# Mutational analysis of a nanobody against a phosphopantetheine-binding protein

The target was a phosphopantetheine-binding protein from Patulibacter, possibly a single domain of it.

Target sequence: MTPAETSPVPRTIEELRRTVGGLVGEDPDAISDDDDLVLDWALDSVRAMTFVGGLRKAGVEVTLLELTEAPTLSAWWALISARADGAR

Starting nanobody (both chains numbered sequentially): QVQLQESGGGLVQAGGSLRLSCTYSGQEEEPVDFGWFRQAPGKERETVATIGPEGGVAQYADAVKGRFTISRDNAKDTVYLEMNSLKPEDTAVYYCASIDESSDNRLRLNWGQGTQVTVSS

The two are predicted to dock like this:
């Protein structure tokens, strides 16, 4: 098993920014909250599905359609945080 | 390229029910997720329900939880939205959407042309 890989569920928007930076192979500090992660940062289908799969494995149910329809860090954070709380 | 066609919209009295259908074709790319969205006059489009791939969990907007059910039937290439206990505030154009990937691994969001649902009081 691979400990210490990226956390599947970010607990802050800054953790999400780091996770996304790792996914696209870029400096997290360069990613603005409102950047289009698909168009501006070229997040491809494989990496997007891997991210969604990691969230689902940790009990945070989101769909790829939801993430792609509003593909920004701020929108993703709002969705993920709400779903992490709702799992209780 | 995936193409989507909605049907089943119409006029219904408050408290009534409708079932929307969305058929998909052009399956060179495998559709991953499906969803229903709606846009009322003068308002922004909003998510109603989404459903993920096989074994996926459906997600719903708070305003429709307990009243609407999304499902997919892959044998019929169809996604459904069962709408019960309809309210005038559910009046909108309802759009089916899906995600697929292009040959260069880019995500592509596909939209149907929409079907009108009108709920009279």
């Amino acid at each position: 098993m691979t400990p210490a890989e990226t956390s599947p569920v970010p607990r802050t928007i800054e953790e999400l920014r780091r996770t996304v930076g790792g996914l696209v192979g870029e400096d997290p500090d360069a990613i603005s909250d409102d950047d289009d992660l698909v168009l501006d940062w070229a997040l491809d289908s494989v990496r997007a599905m891997t991210f969604v799969g990691g969230l689902r494995k940790a009990g945070v149910e989101v769909t790829l359609l939801e993430l792609t329809e509003a593909p920004t860090l701020s929108a993703w954070w709002a969705l993920i945080s709400a779903r992490a709380d709702g799992a209780r | 390229q995936v193409q989507l066609q909605e049907s089943g919209g119409g006029l219904v009295q408050a408290g009534g029910s409708l079932r929307l259908s969305c058929t998909y074709s052009g399956q060179e790319e495998e559709p991953v997720d499906f969803g229903w969205f709606r846009q009322a006059p003068g308002k922004e489009r909003e998510t109603v329900a989404t459903i993920g791939p096989e074994g996926g969990v459906a997600q719903y907007a708070d305003a429709v939880k307990g009243r609407f059910t999304i499902s997919r039937d892959n044998a019929k290439d169809t996604v459904y939205l069962e709408m019960n206990s309809l309210k005038p505030e559910d009046t909108a154009v309802y759009y089916c959407a899906s995600i697929d990937e292009s040959s260069d691994n880019r995500l592509r969001l596909n939209w149907g042309q929409g079907t009108q649902v009108t709920v009279s009081s």

All structures and binding effects described here were predicted by computation, not measured.

1. With methionine in place of Phe34, glutamine in place of Glu101 and tyrosine in place of Leu107, the binder was expected to bind less tightly. In the parent, CDR3 residues Glu101 and Leu107 both lay against target Ser45, the first through a hydrogen bond, while Phe34 only grazed target Leu65. The mutant had no reliable pose to explain the loss.

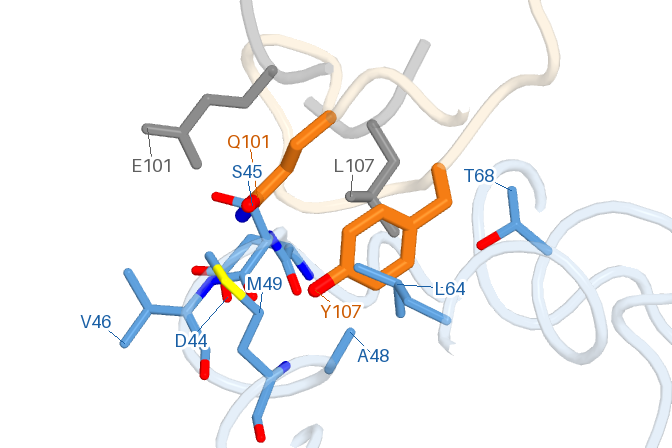
Tyr107 and Gln101 overlaid on the parent pose near target Ser45 and Leu64, with old side chains gray, new ones orange and target residues blue. In every panel, a dashed line is a polar contact in that particular model; some don't hold up in repeat predictions, and the text doesn't count them.

2. Tyrosine in place of Asp33, tryptophan in place of Ile99 and valine in place of Leu109 were expected to lower affinity. Asp33 in CDR1 had hydrogen-bonded to the backbone of target Leu64 and Leu65, and Ile99 in CDR3 had rested on both leucines. No dependable complex emerged, perhaps because two large rings crowded this site.

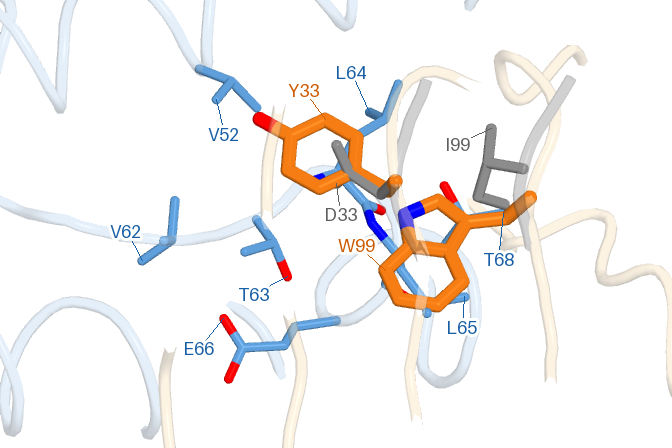
Tyr33 and Trp99 overlaid on the parent pose near target Leu64 and Leu65.

3. The combination of asparagine in place of Phe34, phenylalanine in place of Val57 and threonine in place of Asn105 was predicted to underperform the parent. Val57 in CDR2 had touched target Glu61, and Asn105 in CDR3 had formed main-chain hydrogen bonds with target Ser45. The new pose was too uncertain to single out a cause.

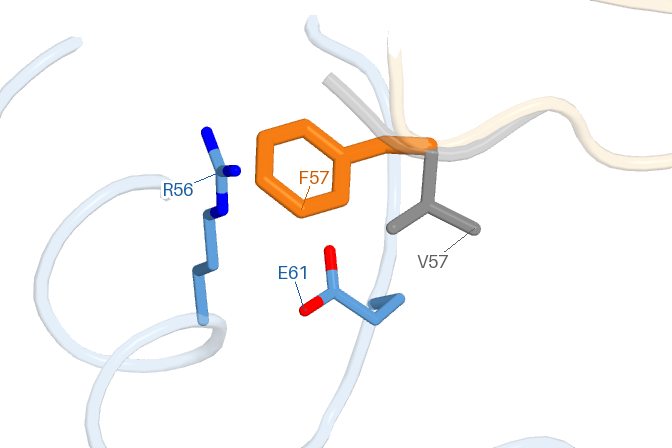
Phe57 overlaid on the parent pose near target Arg56 and Glu61.

4. For glutamate in place of Gln59, valine in place of Ala97 and glutamate in place of Arg106, the predicted outcome was a loss of affinity. Gln59 in CDR2 had hydrogen-bonded to target Arg83 while touching target Glu61 and Glu66. An added negative charge might have been repelled there, although the mutant's placement was unresolved.

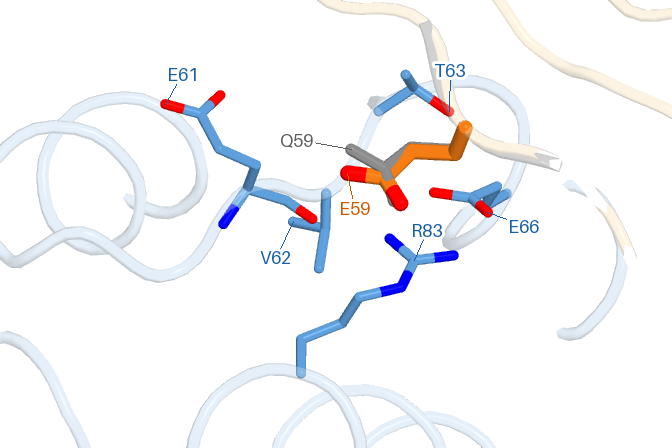
Glu59 overlaid on the parent pose near target Glu61, Glu66 and Arg83.

5. For serine in place of Gly52, asparagine in place of Gln59 and aspartate in place of Leu107, the model expected binding to fall. No convincing pose was found. The shorter amide at 59 may have missed its partners, and aspartate was a poor chemical substitute for a leucine that had rested on target Leu64.

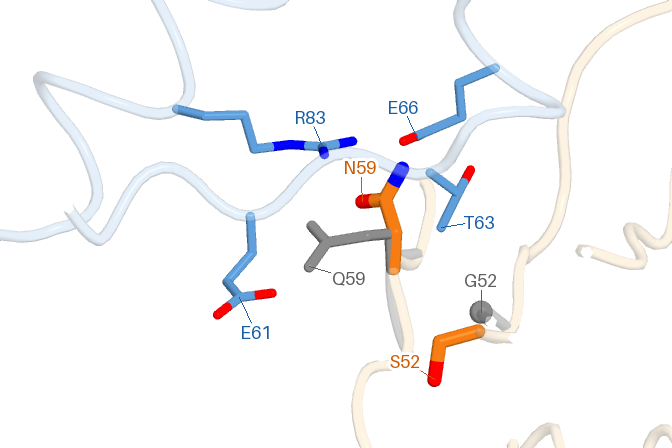
Asn59 and Ser52 overlaid on the parent pose near target Glu61, Thr63 and Arg83.

6. In terms of predicted binding, glutamate in place of Asp33, leucine in place of Gly52 and aspartate in place of Gly55 were an improvement, and this design became the parent. The longer Glu33 kept the hydrogen bonds to the backbone of target Leu64 and Leu65 and added a salt bridge with target Arg56. Leu52 in CDR2 gained a hydrophobic contact with target Met49, whereas position 55 lost its hydrogen bond to Arg56. The first two mutations plausibly outweighed the third, but none was tested alone.

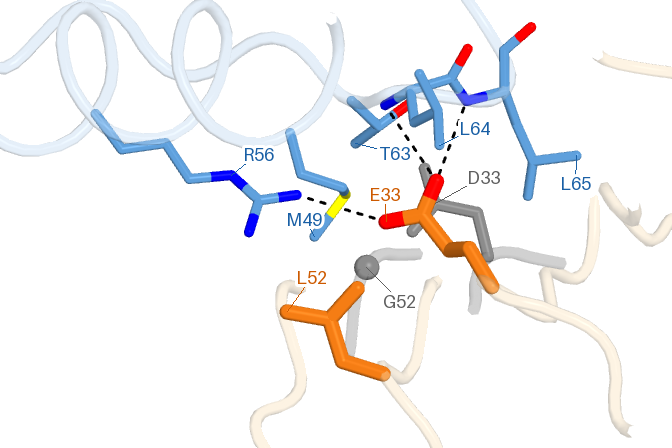
Glu33 and Leu52 with target Met49, Arg56, Leu64 and Leu65.

7. With proline in place of Glu101, lysine in place of Arg106 and tryptophan in place of Leu109, the binder was expected to bind far less tightly. These CDR3 positions had engaged target Ser45, Val38, and Thr68 with Glu69, respectively. No reliable pose remained. Proline could not have reproduced the glutamate's hydrogen bonds, and tryptophan may have been too bulky.

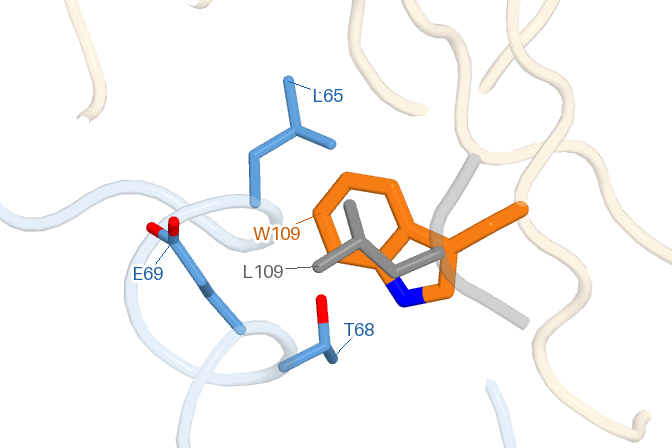
Trp109 with target Leu65, Thr68 and Glu69.

8. Leucine in place of Val32, methionine in place of Phe34 and alanine in place of Ile99 were expected to raise affinity, and all were carried forward. Position 32 exchanged target Ser45 for Leu64, a better match for a hydrocarbon side chain. Ala99 gave up target Thr68 but still touched Leu64 and Leu65, and its small size may have let them settle closer. Met34, like its predecessor, made only marginal contact, and binder Leu52 left target Met49.

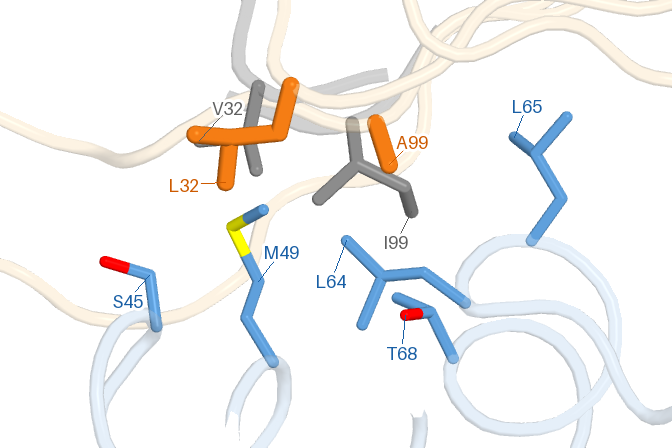
Ala99 and Leu32 with target Ser45, Leu64, Leu65 and Thr68.

9. The set of serine in place of Glu54, tyrosine in place of Val57 and glutamine in place of Arg106 was predicted to outperform the parent, and replaced it. Val57 had by then lost steady contact, whereas Tyr57 lay against target Arg56, a common pairing of ring and cation. Gln106 kept target Val38 but released Ala42, and position 54 stayed out of contact. Tyrosine was a plausible contributor, although the similar phenylalanine had been part of the less favorable design 3.

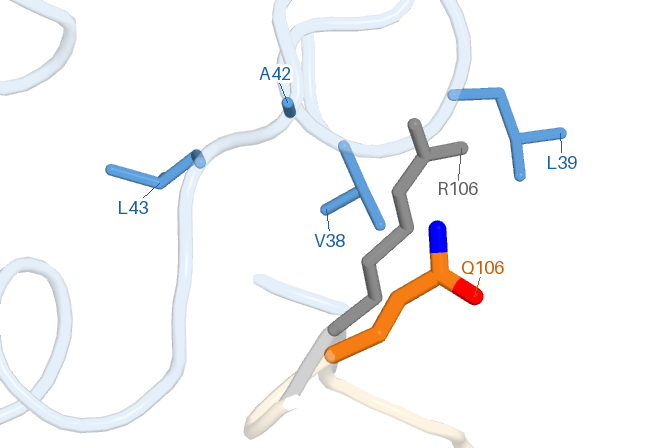
Gln106, replacing arginine, with target Val38 and Ala42.

10. For arginine in place of Gln59, methionine in place of Ser98 and asparagine in place of Leu107, the predicted outcome was a large loss of affinity. Gln59 had touched target Glu61, and Leu107 had spanned target Val38, Ser45 and Leu64. The complex could not be placed with confidence, but a polar amide seemed ill suited to that largely hydrophobic patch.

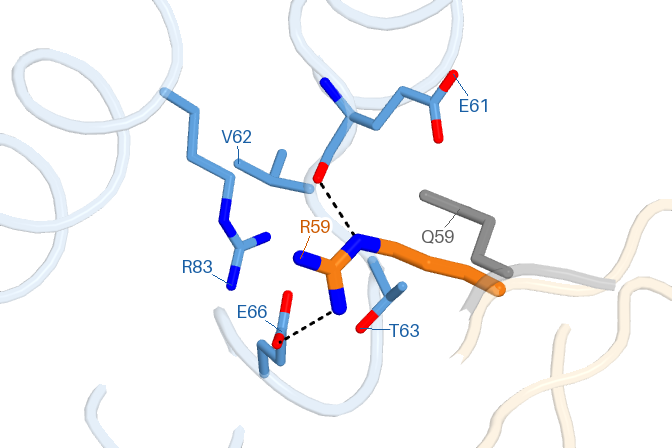
Arg59 with target Glu61, Glu66 and Arg83.

11. For glycine in place of Glu101, aspartate in place of Asn105 and alanine in place of Gln106, the model expected binding to fall sharply. Both Gly101 and Asp105 lost their hydrogen bonds to target Ser45, and Ala106 touched target Ala42 instead of Val38. Losing the polar attachment of CDR3 to Ser45 was the likeliest explanation.

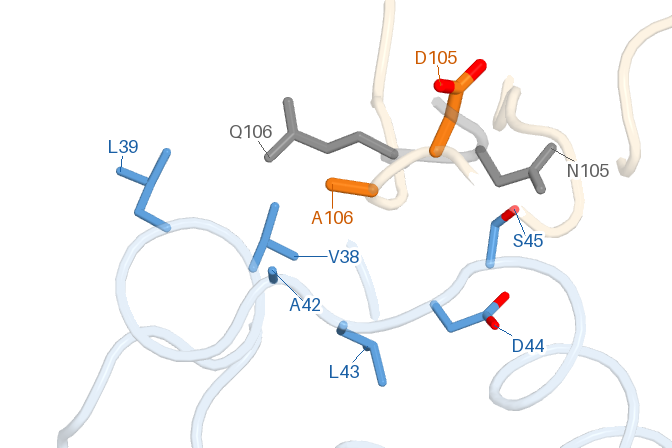
Ala106 and Asp105 with target Val38, Ala42 and Ser45.

12. In terms of predicted binding, methionine in place of Gly35, tyrosine in place of Leu52 and arginine in place of Tyr57 were a large step backward. Gly35 and Leu52 had only skimmed the target, while Tyr57 had rested on its Arg56. With no trustworthy pose, repulsion between the two arginines and crowding by the enlarged side chains remained conjectures.

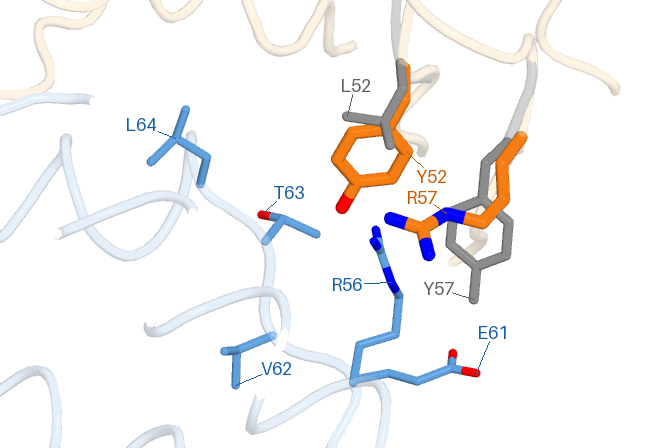
Tyr52 and Arg57 overlaid on the parent pose near target Arg56 and Glu61.

13. With glycine in place of Ser98, aspartate in place of Asn105 and isoleucine in place of Leu107, the binder was expected to bind much less tightly. Asp105 kept the main-chain bond to target Ser45, but Ile107 traded target Val38 and Leu64 for the more polar Asp44 and Thr68. Binder Thr50 and Ala99 also lost target Leu65, suggesting that the hydrophobic packing had loosened.

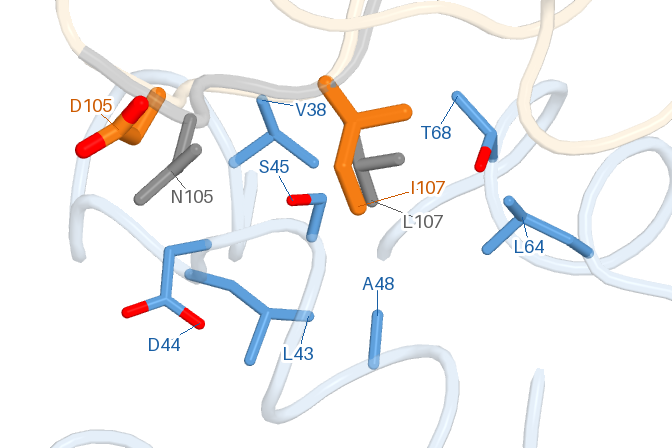
Ile107 and Asp105 with target Val38, Asp44, Ser45 and Leu64.

14. Histidine in place of Ala99, leucine in place of Glu101 and asparagine in place of Arg108 were expected to lower affinity greatly. The model offered no firm pose. As in design 2, a ring at 99 may not have fitted against target Leu64 and Leu65, and leucine's side chain could not hydrogen-bond to target Ser45.

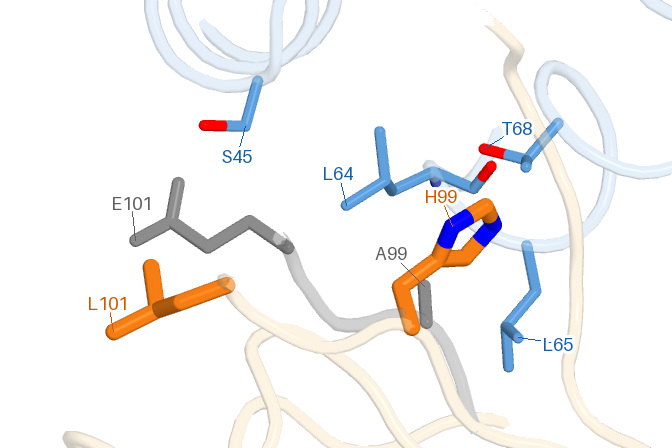
His99 and Leu101 overlaid on the parent pose near target Ser45, Leu64 and Leu65.

15. The combination of serine in place of Thr50, glutamate in place of Gln59 and tyrosine in place of Leu107 was predicted to fall far short of the parent. Ser50 in CDR2 retained little of threonine's packing on target Thr63 and Leu65. Glu59 formed a salt bridge with target Arg56 but sat near the like charge of Glu61. Tyr107 spread over more of the target, yet binder Asn105 lost its main-chain bond to Ser45, so the ring may have displaced the loop.

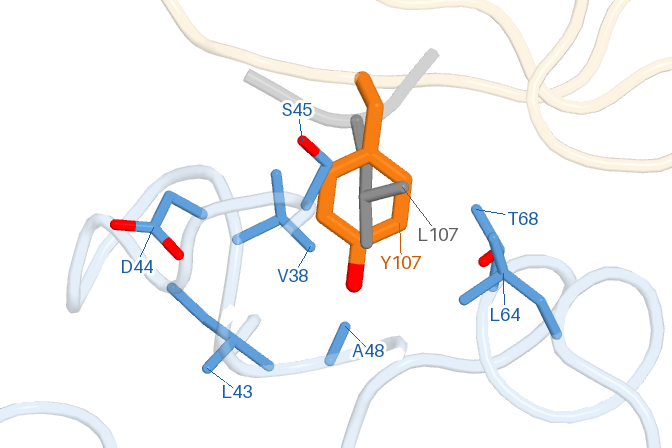
Tyr107 with target Val38, Asp44, Ser45, Ala48, Leu64 and Thr68.

16. For phenylalanine in place of Leu107, the predicted outcome was a loss of affinity. The ring reached target Asp44, Ala48 and Thr68 but lost Leu64, and binder Gln106 slipped off target Val38. This single mutation suggested that leucine's fit mattered more than a broader footprint.

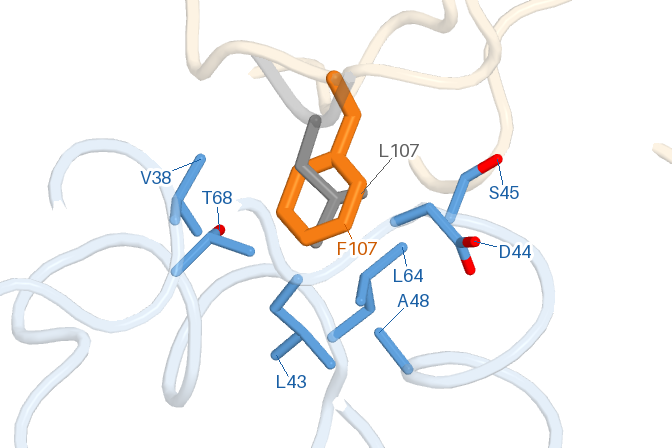
Phe107 with target Val38, Asp44, Ala48, Leu64 and Thr68.

17. For tyrosine in place of Arg108, the model expected binding to rise, and the mutation was retained. Both side chains merely brushed target Thr68, so direct contact did not explain the gain. Binder Leu107 added target Asp44 and binder Leu109 added Leu65, while Gln106 left Val38. Tyrosine may have acted indirectly by adjusting CDR3.

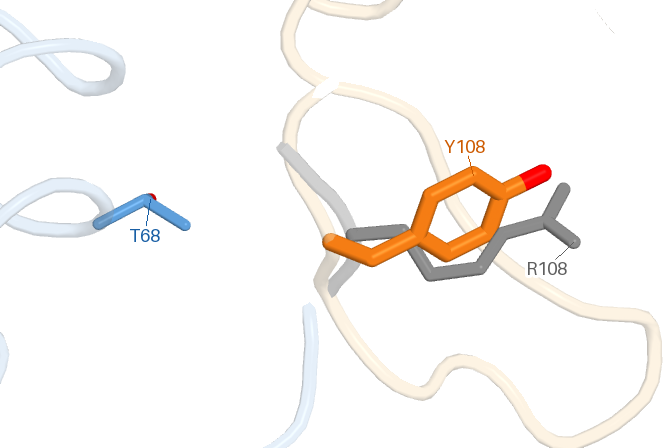
Tyr108, replacing arginine, with target Thr68.

18. In terms of predicted binding, isoleucine in place of Glu33, tryptophan in place of Ala97 and serine in place of Leu109 were a major setback. The binder adopted a different pose, with Ile33 on target Met49 and Thr50, Trp97 on target Val46, and Ser109 out of steady contact. Losing the glutamate's bonds to the target backbone and the leucine's packing on target Leu65, Thr68 and Glu69 probably undermined the original arrangement.

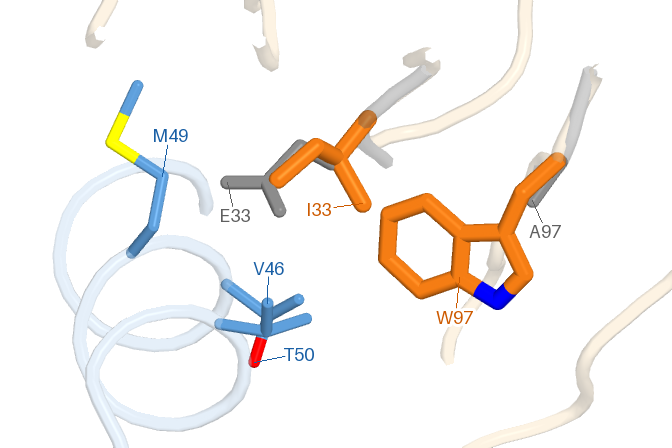
Ile33 and Trp97 with target Val46, Met49 and Thr50, the parent overlaid on the new pose.

19. With alanine in place of Asp55, threonine in place of Ser98 and leucine in place of Asn105, the binder was expected to bind far less tightly. Positions 55 and 98 made little or no contact before or after. Leu105 kept the bond between main chains at target Ser45 but lost a second hydrogen bond to that residue, and binder Gln59 lost its bond to target Glu61. These modest changes only partly explained so large a drop.

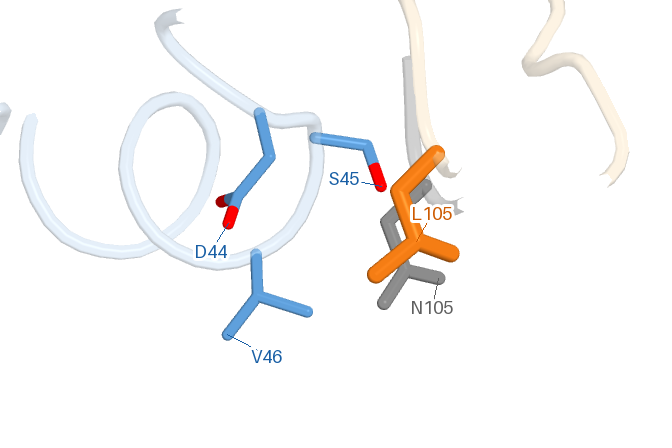
Leu105 with target Asp44, Ser45 and Val46.

The best design overall was design 17, which accumulated the mutations of designs 6, 8 and 9 together with Tyr108. It was predicted to bind far better than the starting nanobody, with moderate confidence in its interface.

Final sequence: QVQLQESGGGLVQAGGSLRLSCTYSGQEEEPLEMGWFRQAPGKERETVATILPSDGYAQYADAVKGRFTISRDNAKDTVYLEMNSLKPEDTAVYYCASADESSDNQLYLNWGQGTQVTVSS

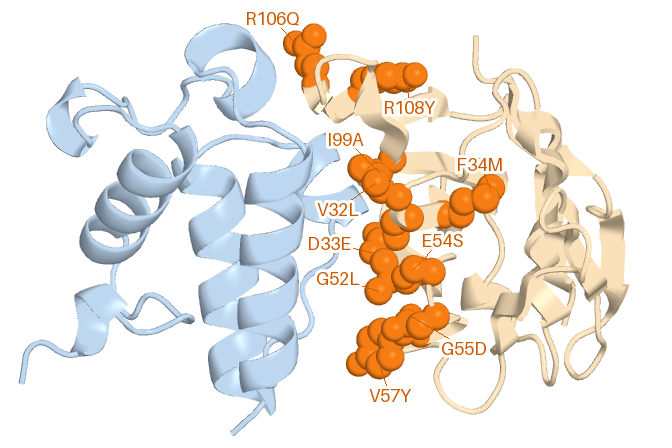
The final complex, with the target pale blue, the binder pale orange and side chains that differ from the start as orange spheres.

The predictions favored a binder built around target Leu64 and Leu65. An acidic residue at binder position 33, glutamate in the best design, hydrogen-bonded to their backbone, while Leu32, Phe37, Thr50, a small Ala99, Leu107 and Leu109 packed against one or both. Target Ser45 provided a polar anchor for binder Glu101 and the main chain of Asn105. At the margins, binder Tyr57 lay on target Arg56 and joined Gln59 in hydrogen-bonding to target Glu61. From the framework, Thr47 hydrogen-bonded to target Glu66 and Arg45 formed a salt bridge with target Glu69.

The predictions disfavored designs with rings at binder position 99, loss of the acid at 33, or replacement of Gln59, Glu101, Asn105, Leu107 or Leu109. Most of this evidence came from grouped mutations. Only two preferences were isolated: leucine over phenylalanine at 107, and tyrosine over arginine at 108.